A tryptophan, the only one in the chain, marked the binding site on the target, a putative periplasmic or secreted lipoprotein from Variovorax. It lay toward the end of a helix, ahead of a stretch bearing cysteines and aspartates.

Target sequence: MNPDIELRHEVLAALNWDPQACCADVDVCVEDGAVTLTGQLVSIDLKRAVECAVRRVKGIKTLVNELVVRGVPEPCRRDSDSASAGGVGQLEAGAA

Starting minibinder, 92 residues: SREAFEFAQFMAAEVAERLAEEFDDEDARRILRRIRGARSNREAARYLRLLFRTLARSSNPGLRAHARIQRERSLRIFRRQGQGRFVRLLLQ

Co-folded model of the target and the binder:
Amino acid sequence: MNPDIELRHEVLAALNWDPQACCADVDVCVEDGAVTLTGQLVSIDLKRAVECAVRRVKGIKTLVNELVVRGVPEPCRRDSDSASAGGVGQLEAGAA
Amino acid sequence: SREAFEFAQFMAAEVAERLAEEFDDEDARRILRRIRGARSNREAARYLRLLFRTLARSSNPGLRAHARIQRERSLRIFRRQGQGRFVRLLLQ
């Protein structure tokens, strides 16, 4: 018995049944209860619908959402810099 | 392969089961039992086609519409999962 194969089937069924997620080109991999979602999607709303549908599946130990929304720039350019600065220090010491 | 057939049978049964439950439909329940007993892609596809054909004639307009939607969804996921033979059988 391979529970990862069964879990993969359950995830694919959940995606197929969901009226929004069923249109998404999502690849599903399962290893030791860890579900990884990959693919390129046309909108953030679709990415959220896919994740929501998958989270309803029982038996997932870890969900790794690696879905990428096409044409959406990373909003984290500033977050990357800010995270290293730990907050507001960059505004006053940003010359450092 | 056997995993491909198991997936096709599983998905076909899920469609039939969910339609039977959501609409409390006896025909879908009857066909679900045939799908679960299928021994090949050809049989599973035949019964899934029967399901969609039967429900397209339902007196319940919601069931008719939902069955049509589920047919299109099934084709999409089968194509994405490399089930081209099953798709061709389903389109007969």

The binder faced this site with helices 1 and 4. Each trial made replacements in the incumbent, the best binder up to that point. All structures and outcomes came from computation, and none was measured experimentally.

## Trial 1: Arg80 and Gln81

Changing Arg80 to His and Gln81 to His in helix 4 was predicted to weaken binding. Arg80 had rested against target Asp25 and hydrogen-bonded to the Val26 backbone, while Gln81 had hydrogen-bonded to target Arg8 and touched Leu12. Histidines may have lacked the reach for these partners, although the variant could not be placed reliably. The start remained the incumbent.

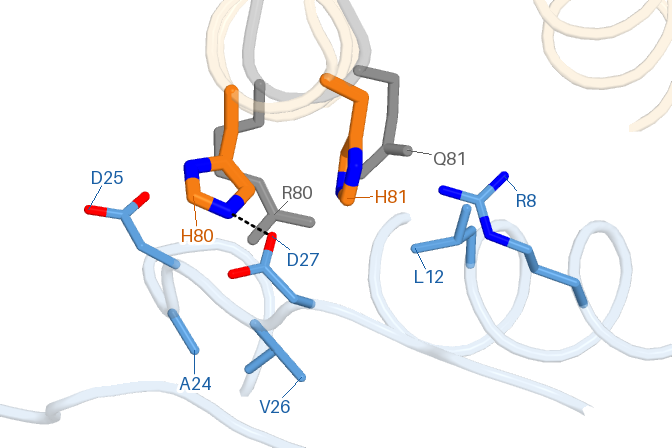
Arg80 to His and Gln81 to His, with old side chains gray, new ones orange, and target residues including Arg8, Asp25 and Val26 blue. The close-ups each come from a single predicted structure, whose polar contacts are dashed; the text goes by what most predictions agree on, which may be fewer bonds.

## Trial 2: Phe7

Predicted affinity fell sharply with Phe7 to Val in helix 1. The ring had lain against target His9 and Leu12. No dependable binding mode emerged for the variant, plausibly because valine was too small to cover that patch.

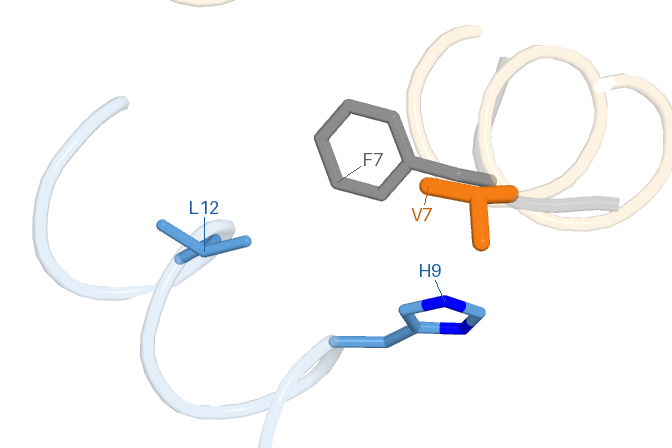
Phe7 to Val, overlaid on the incumbent's pose, beside target His9 and Leu12.

## Trial 3: Arg18

Arg18 to Glu, also in helix 1, was predicted to weaken binding greatly. Arginine had packed against target Trp17, and its long, positively charged side chain generally suits an aromatic face. A shorter, negative glutamate probably made a poor substitute, though its position was uncertain.

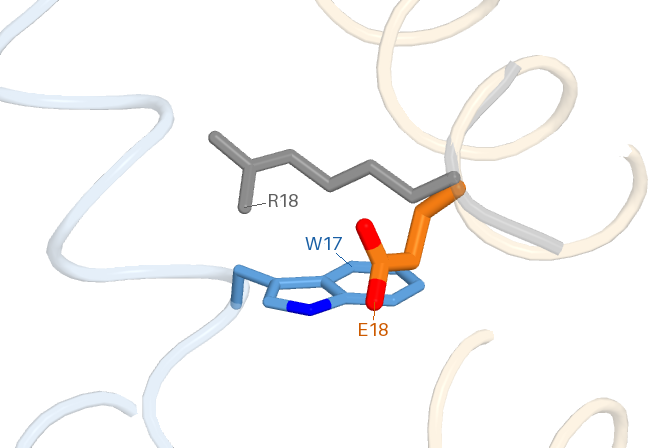
Arg18 to Glu, overlaid on the incumbent's pose, beside target Trp17.

## Trial 4: Ile77

With Ile77 to Leu in helix 4, predicted affinity rose substantially, and the variant became the incumbent. Isoleucine had contacted target Leu12 and Asn16, whereas leucine in this model met only Asn16. Elsewhere, binder Arg76 gained a salt bridge to target Asp25, and binder Met11 lost contact with target Asn16. Leucine branches farther from the backbone and favors helices, which may have seated helix 4 better.

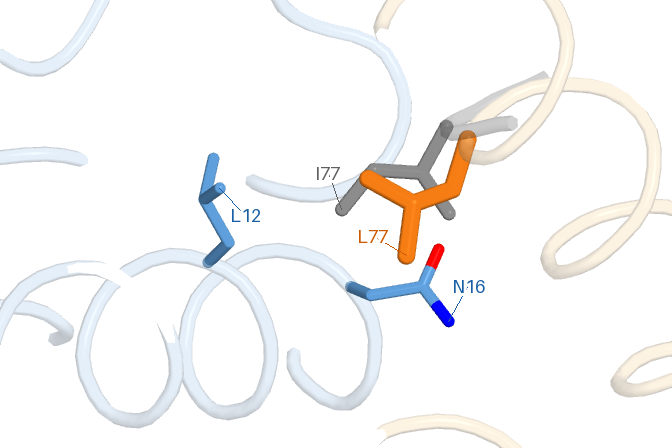
Ile77 to Leu, with target Leu12 and Asn16.

## Trial 5: Phe10 and Leu19

Phe10 to Tyr and Leu19 to Gly, both in helix 1, brought a large fall in predicted affinity. Phe10 had rested on target His9 and Glu10, and Leu19 on target Trp17. The variant had no trustworthy pose. Glycine removed a hydrophobic side chain and may have loosened the helix, but the added tyrosine hydroxyl could also have contributed.

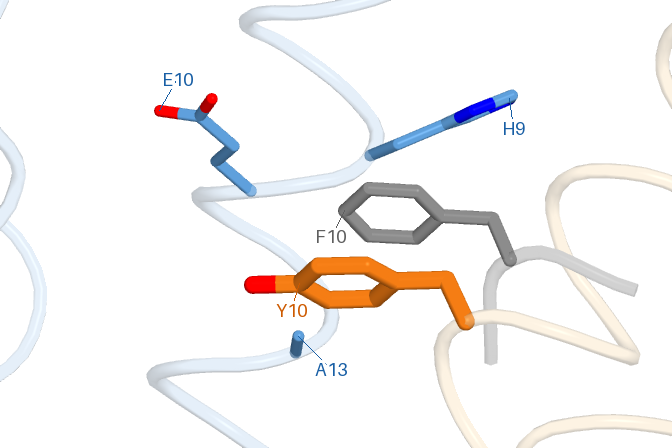
Phe10 to Tyr, with target His9, Glu10 and Ala13.

## Trial 6: His66 and Arg73

In helix 4, His66 to Phe with Arg73 to Tyr was predicted to weaken binding markedly. Phe66 lay against target Trp17 and Pro19, where histidine had only grazed Trp17. Tyr73 touched target Pro19 and Cys22 but lacked arginine's hydrogen bonds to the backbone of target Asn16 and Trp17. Binder Gln70 took up bonds to that backbone, while the salt bridge from Arg76 to target Asp25 disappeared. The new aromatic packing apparently did not compensate for the disturbed polar contacts.

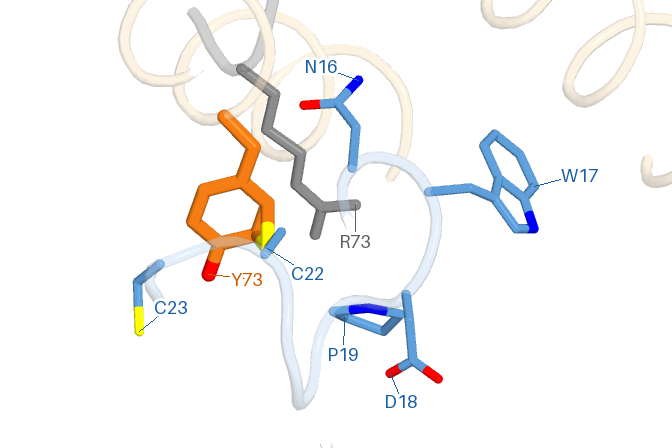
Arg73 to Tyr, near target Asn16, Trp17, Pro19 and Cys22.

## Trial 7: Glu72 and Arg73

Predicted affinity rose with Glu72 to Arg and Arg73 to Asn, and both helix 4 replacements were carried forward. Arg72 brushed target Cys22, whereas glutamate had made no consistent contact. Asn73 kept the hydrogen bond to the target's Asn16 backbone and the packing on Cys22, but gave up the bond to Trp17. A compact polar residue thus seemed sufficient at 73, although neither replacement could be credited alone.

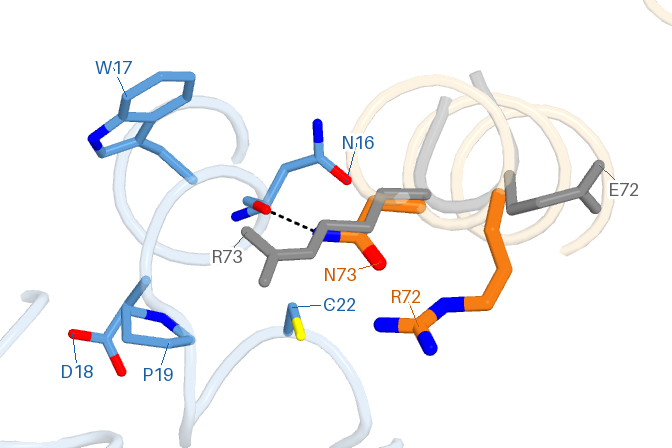
Glu72 to Arg and Arg73 to Asn, near target Asn16, Trp17 and Cys22.

## Trial 8: Glu6 and Leu77

Glu6 to Phe in helix 1, combined with Leu77 to Asn in helix 4, made predicted affinity fall steeply. Glu6 had no stable partner in the incumbent, but Leu77 by now touched both target Leu12 and Asn16. A polar amide probably suited that partly hydrophobic spot poorly, though the modelled complex was too uncertain to confirm this.

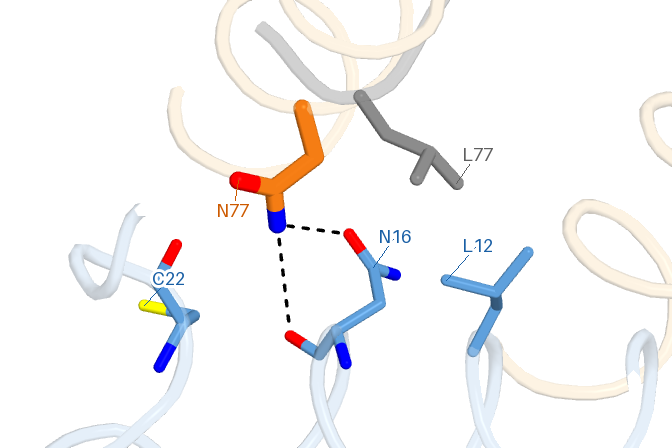
Leu77 to Asn, with target Leu12, Asn16 and Cys22.

## Trial 9: Arg18 and Arg76

Arg18 to Ile and Arg76 to Ile were together predicted to weaken binding severely. From helix 4, Arg76 had packed against target Cys23, hydrogen-bonded to its backbone and formed a salt bridge with Asp25. Isoleucine could supply neither polar interaction, and at position 18 it offered less reach toward target Trp17. Either loss may have mattered, and no reliable pose was obtained.

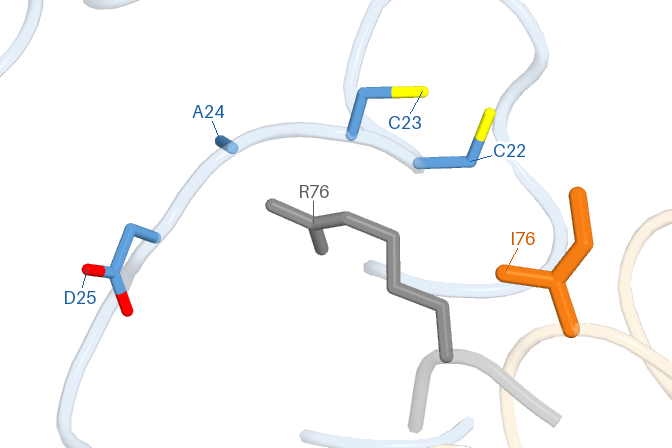
Arg76 to Ile, with target Cys22 through Asp25.

## Trial 10: Leu77 and Arg80

Predicted affinity fell far below the incumbent's with Leu77 to Val and Arg80 to Phe. Leucine had spanned target Leu12 and Asn16, and Arg80 had formed salt bridges with target Asp25 and Asp27, besides bonding to the Val26 backbone. The new contacts were unresolved, but shorter packing at 77 and the loss of charge beside the aspartates were both plausible costs.

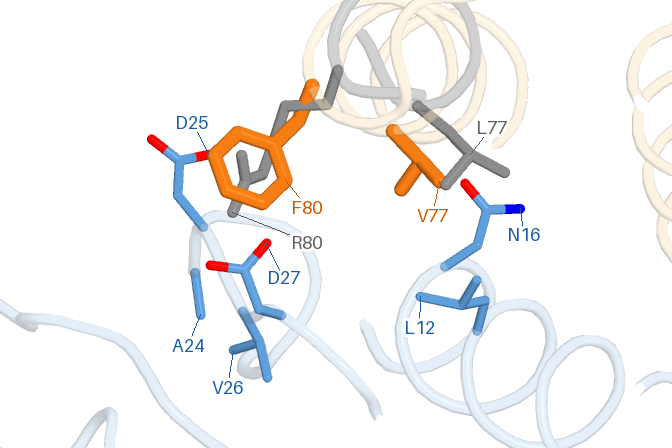
Leu77 to Val and Arg80 to Phe, near target Leu12, Asn16, Asp25 and Asp27.

## Trial 11: Glu6 and Phe10

The pair Glu6 to Asp and Phe10 to Ala was predicted to weaken binding greatly. The first was a conservative replacement at a position without a steady contact, while the second removed the ring covering target His9 and Glu10. The missing ring seemed the likelier cause, though it was not tested separately and the variant's placement was uncertain.

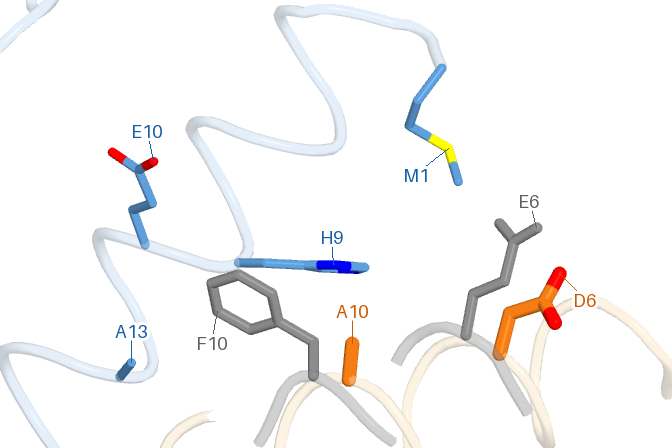
Glu6 to Asp and Phe10 to Ala, with target Met1, His9, Glu10 and Ala13.

## Trial 12: Ala8 and His66

Binder Ala8 to Asn in helix 1 and His66 to Ala in helix 4 were predicted to strengthen binding, and both entered the incumbent. Neither position touched the target consistently before or after, so the contacts did not explain the gain.

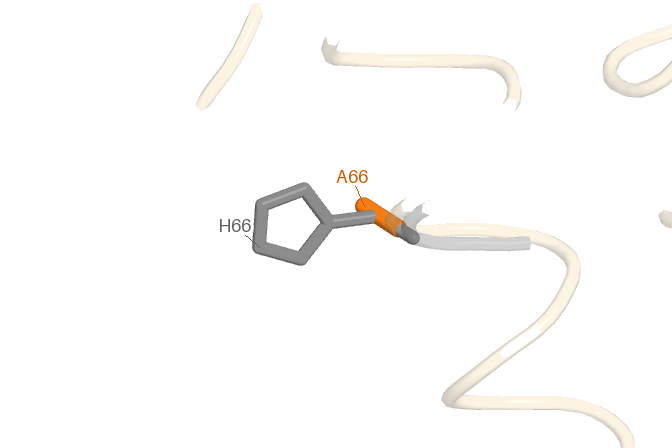
His66 to Ala, with no target residue close enough to be drawn.

## Trial 13: Gln70 and Arg80

After Gln70 to Ile and Arg80 to Asp in helix 4, predicted affinity fell sharply. Ile70 kept glutamine's contact with target Trp17. Asp80, however, lost the salt bridges to target Asp25 and Asp27 and put a negative charge close to Asp25. That reversal probably outweighed new hydrogen bonding between binder Ser74 and target Asn16.

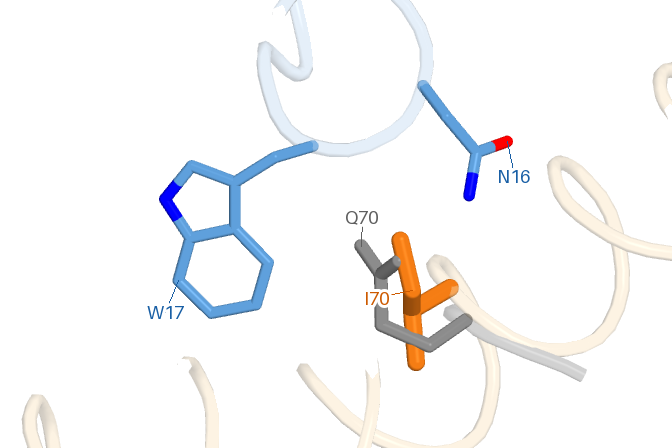
Gln70 to Ile, with target Asn16 and Trp17.

## Trial 14: Met11 and Glu17

In binder helix 1, Met11 to Ile and Glu17 to Arg produced a rise in predicted affinity and were retained. Methionine had reached target His9, Leu12 and Ala13, whereas isoleucine touched only Ala13. Binder position 17 made no lasting contact in either form. A hydrogen bond appeared between binder Ser74 and target Asn16, so the benefit may have been indirect.

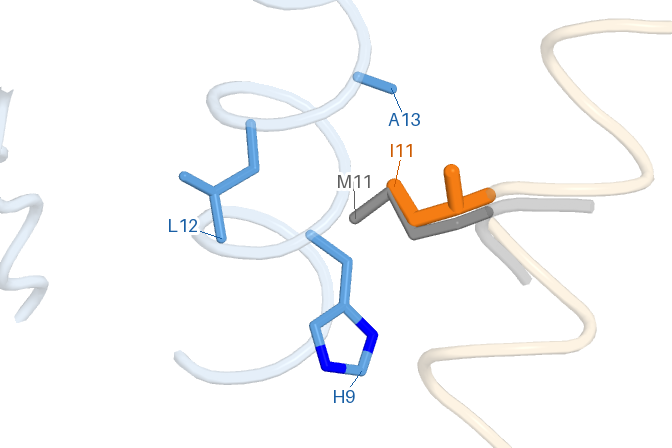
Met11 to Ile, with target His9, Leu12 and Ala13.

## Trial 15: Phe7 and Phe10

Converting Phe7 to Tyr and Phe10 to Tyr was predicted to weaken binding substantially. Both rings had packed against target His9, with Phe7 also on target Leu12 and Phe10 on target Glu10. Although only hydroxyls were added, the variant could not be positioned with confidence. At least one site may have lacked room or a partner for a polar group.

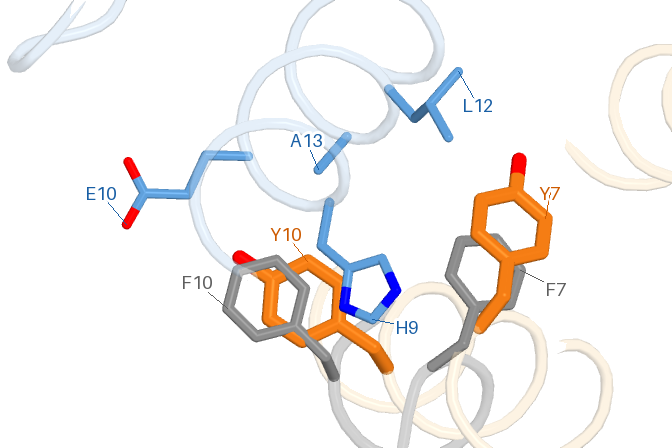
Phe7 to Tyr and Phe10 to Tyr, with target His9, Glu10, Leu12 and Ala13.

## Trial 16: Arg76 and Leu77

Arg76 to Phe with Leu77 to His caused a large fall in predicted affinity. Phe76 lay on target Cys23 and Ala24 but lost arginine's salt bridge to Asp25 and its hydrogen bonds to the Cys22 and Cys23 backbone. His77 still met target Asn16 but exchanged Leu12 for Leu15. Contacts gained elsewhere, including a hydrogen bond from binder Gln70 to target Asn16, apparently could not offset these losses.

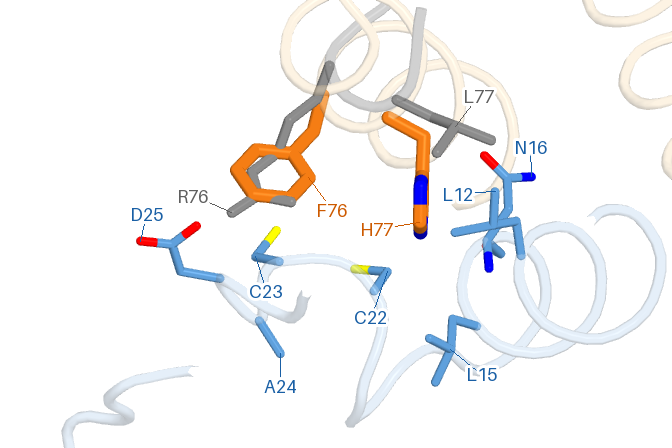
Arg76 to Phe and Leu77 to His, near target Leu12, Leu15, Asn16, Cys23 and Asp25.

## Trial 17: Phe7 and Gln81

Predicted affinity fell steeply with Phe7 to Tyr and Gln81 to Glu. Tyr7 stayed against target His9 and Leu12, and Glu81 turned a hydrogen bond with target Arg8 into a salt bridge, so these contacts did not explain the decline. Binder Glu14 did come close to the like-charged target Glu10. That repulsion, or the cost of burying a hydroxyl, may have contributed.

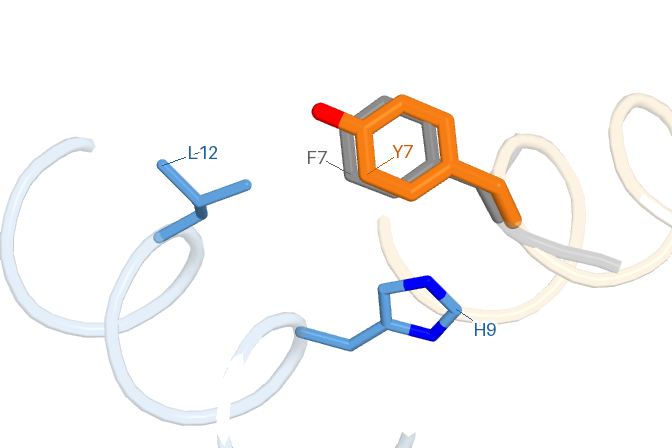
Phe7 to Tyr, with target His9 and Leu12.

## The resulting design

The best design was that of trial 14, with predicted affinity far above the start's. It carried Ala8 to Asn, Met11 to Ile, Glu17 to Arg, His66 to Ala, Glu72 to Arg, Arg73 to Asn and Ile77 to Leu, and its interface was modelled with confidence.

Final sequence: SREAFEFNQFIAAEVARRLAEEFDDEDARRILRRIRGARSNREAARYLRLLFRTLARSSNPGLRAAARIQRRNSLRLFRRQGQGRFVRLLLQ

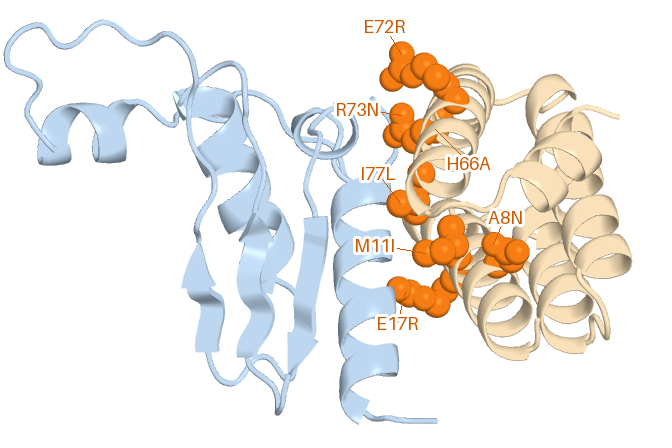
The final complex, with the target pale blue, the binder pale orange and side chains that differ from the start as orange spheres.

## What the predictions favored

On binder helix 1, the predictions favored phenylalanine at 7 and 10, covering target His9 and its neighbors. Target Trp17 was surrounded by binder Arg18, Leu19, Glu22 and Gln70. On helix 4, leucine at 77, against target Leu12 and Asn16, gave the only gain traceable to a single replacement. The favored polar arrangement set binder Arg76 and Arg80 against the target's acidic stretch at Asp25 and Asp27, with hydrogen bonds from Asn73 and Ser74 to target Asn16 and from Gln81 to target Arg8.

The clearest things to avoid in the binder were a small side chain at 7 and a negative charge at 18, each tested alone. Paired replacements also argued, less directly, against tyrosine at 7 or 10, stripping the side chain at 10 or 19, large aromatics at 66 and 73, smaller or polar residues at 77, and giving up either arginine at 76 or 80.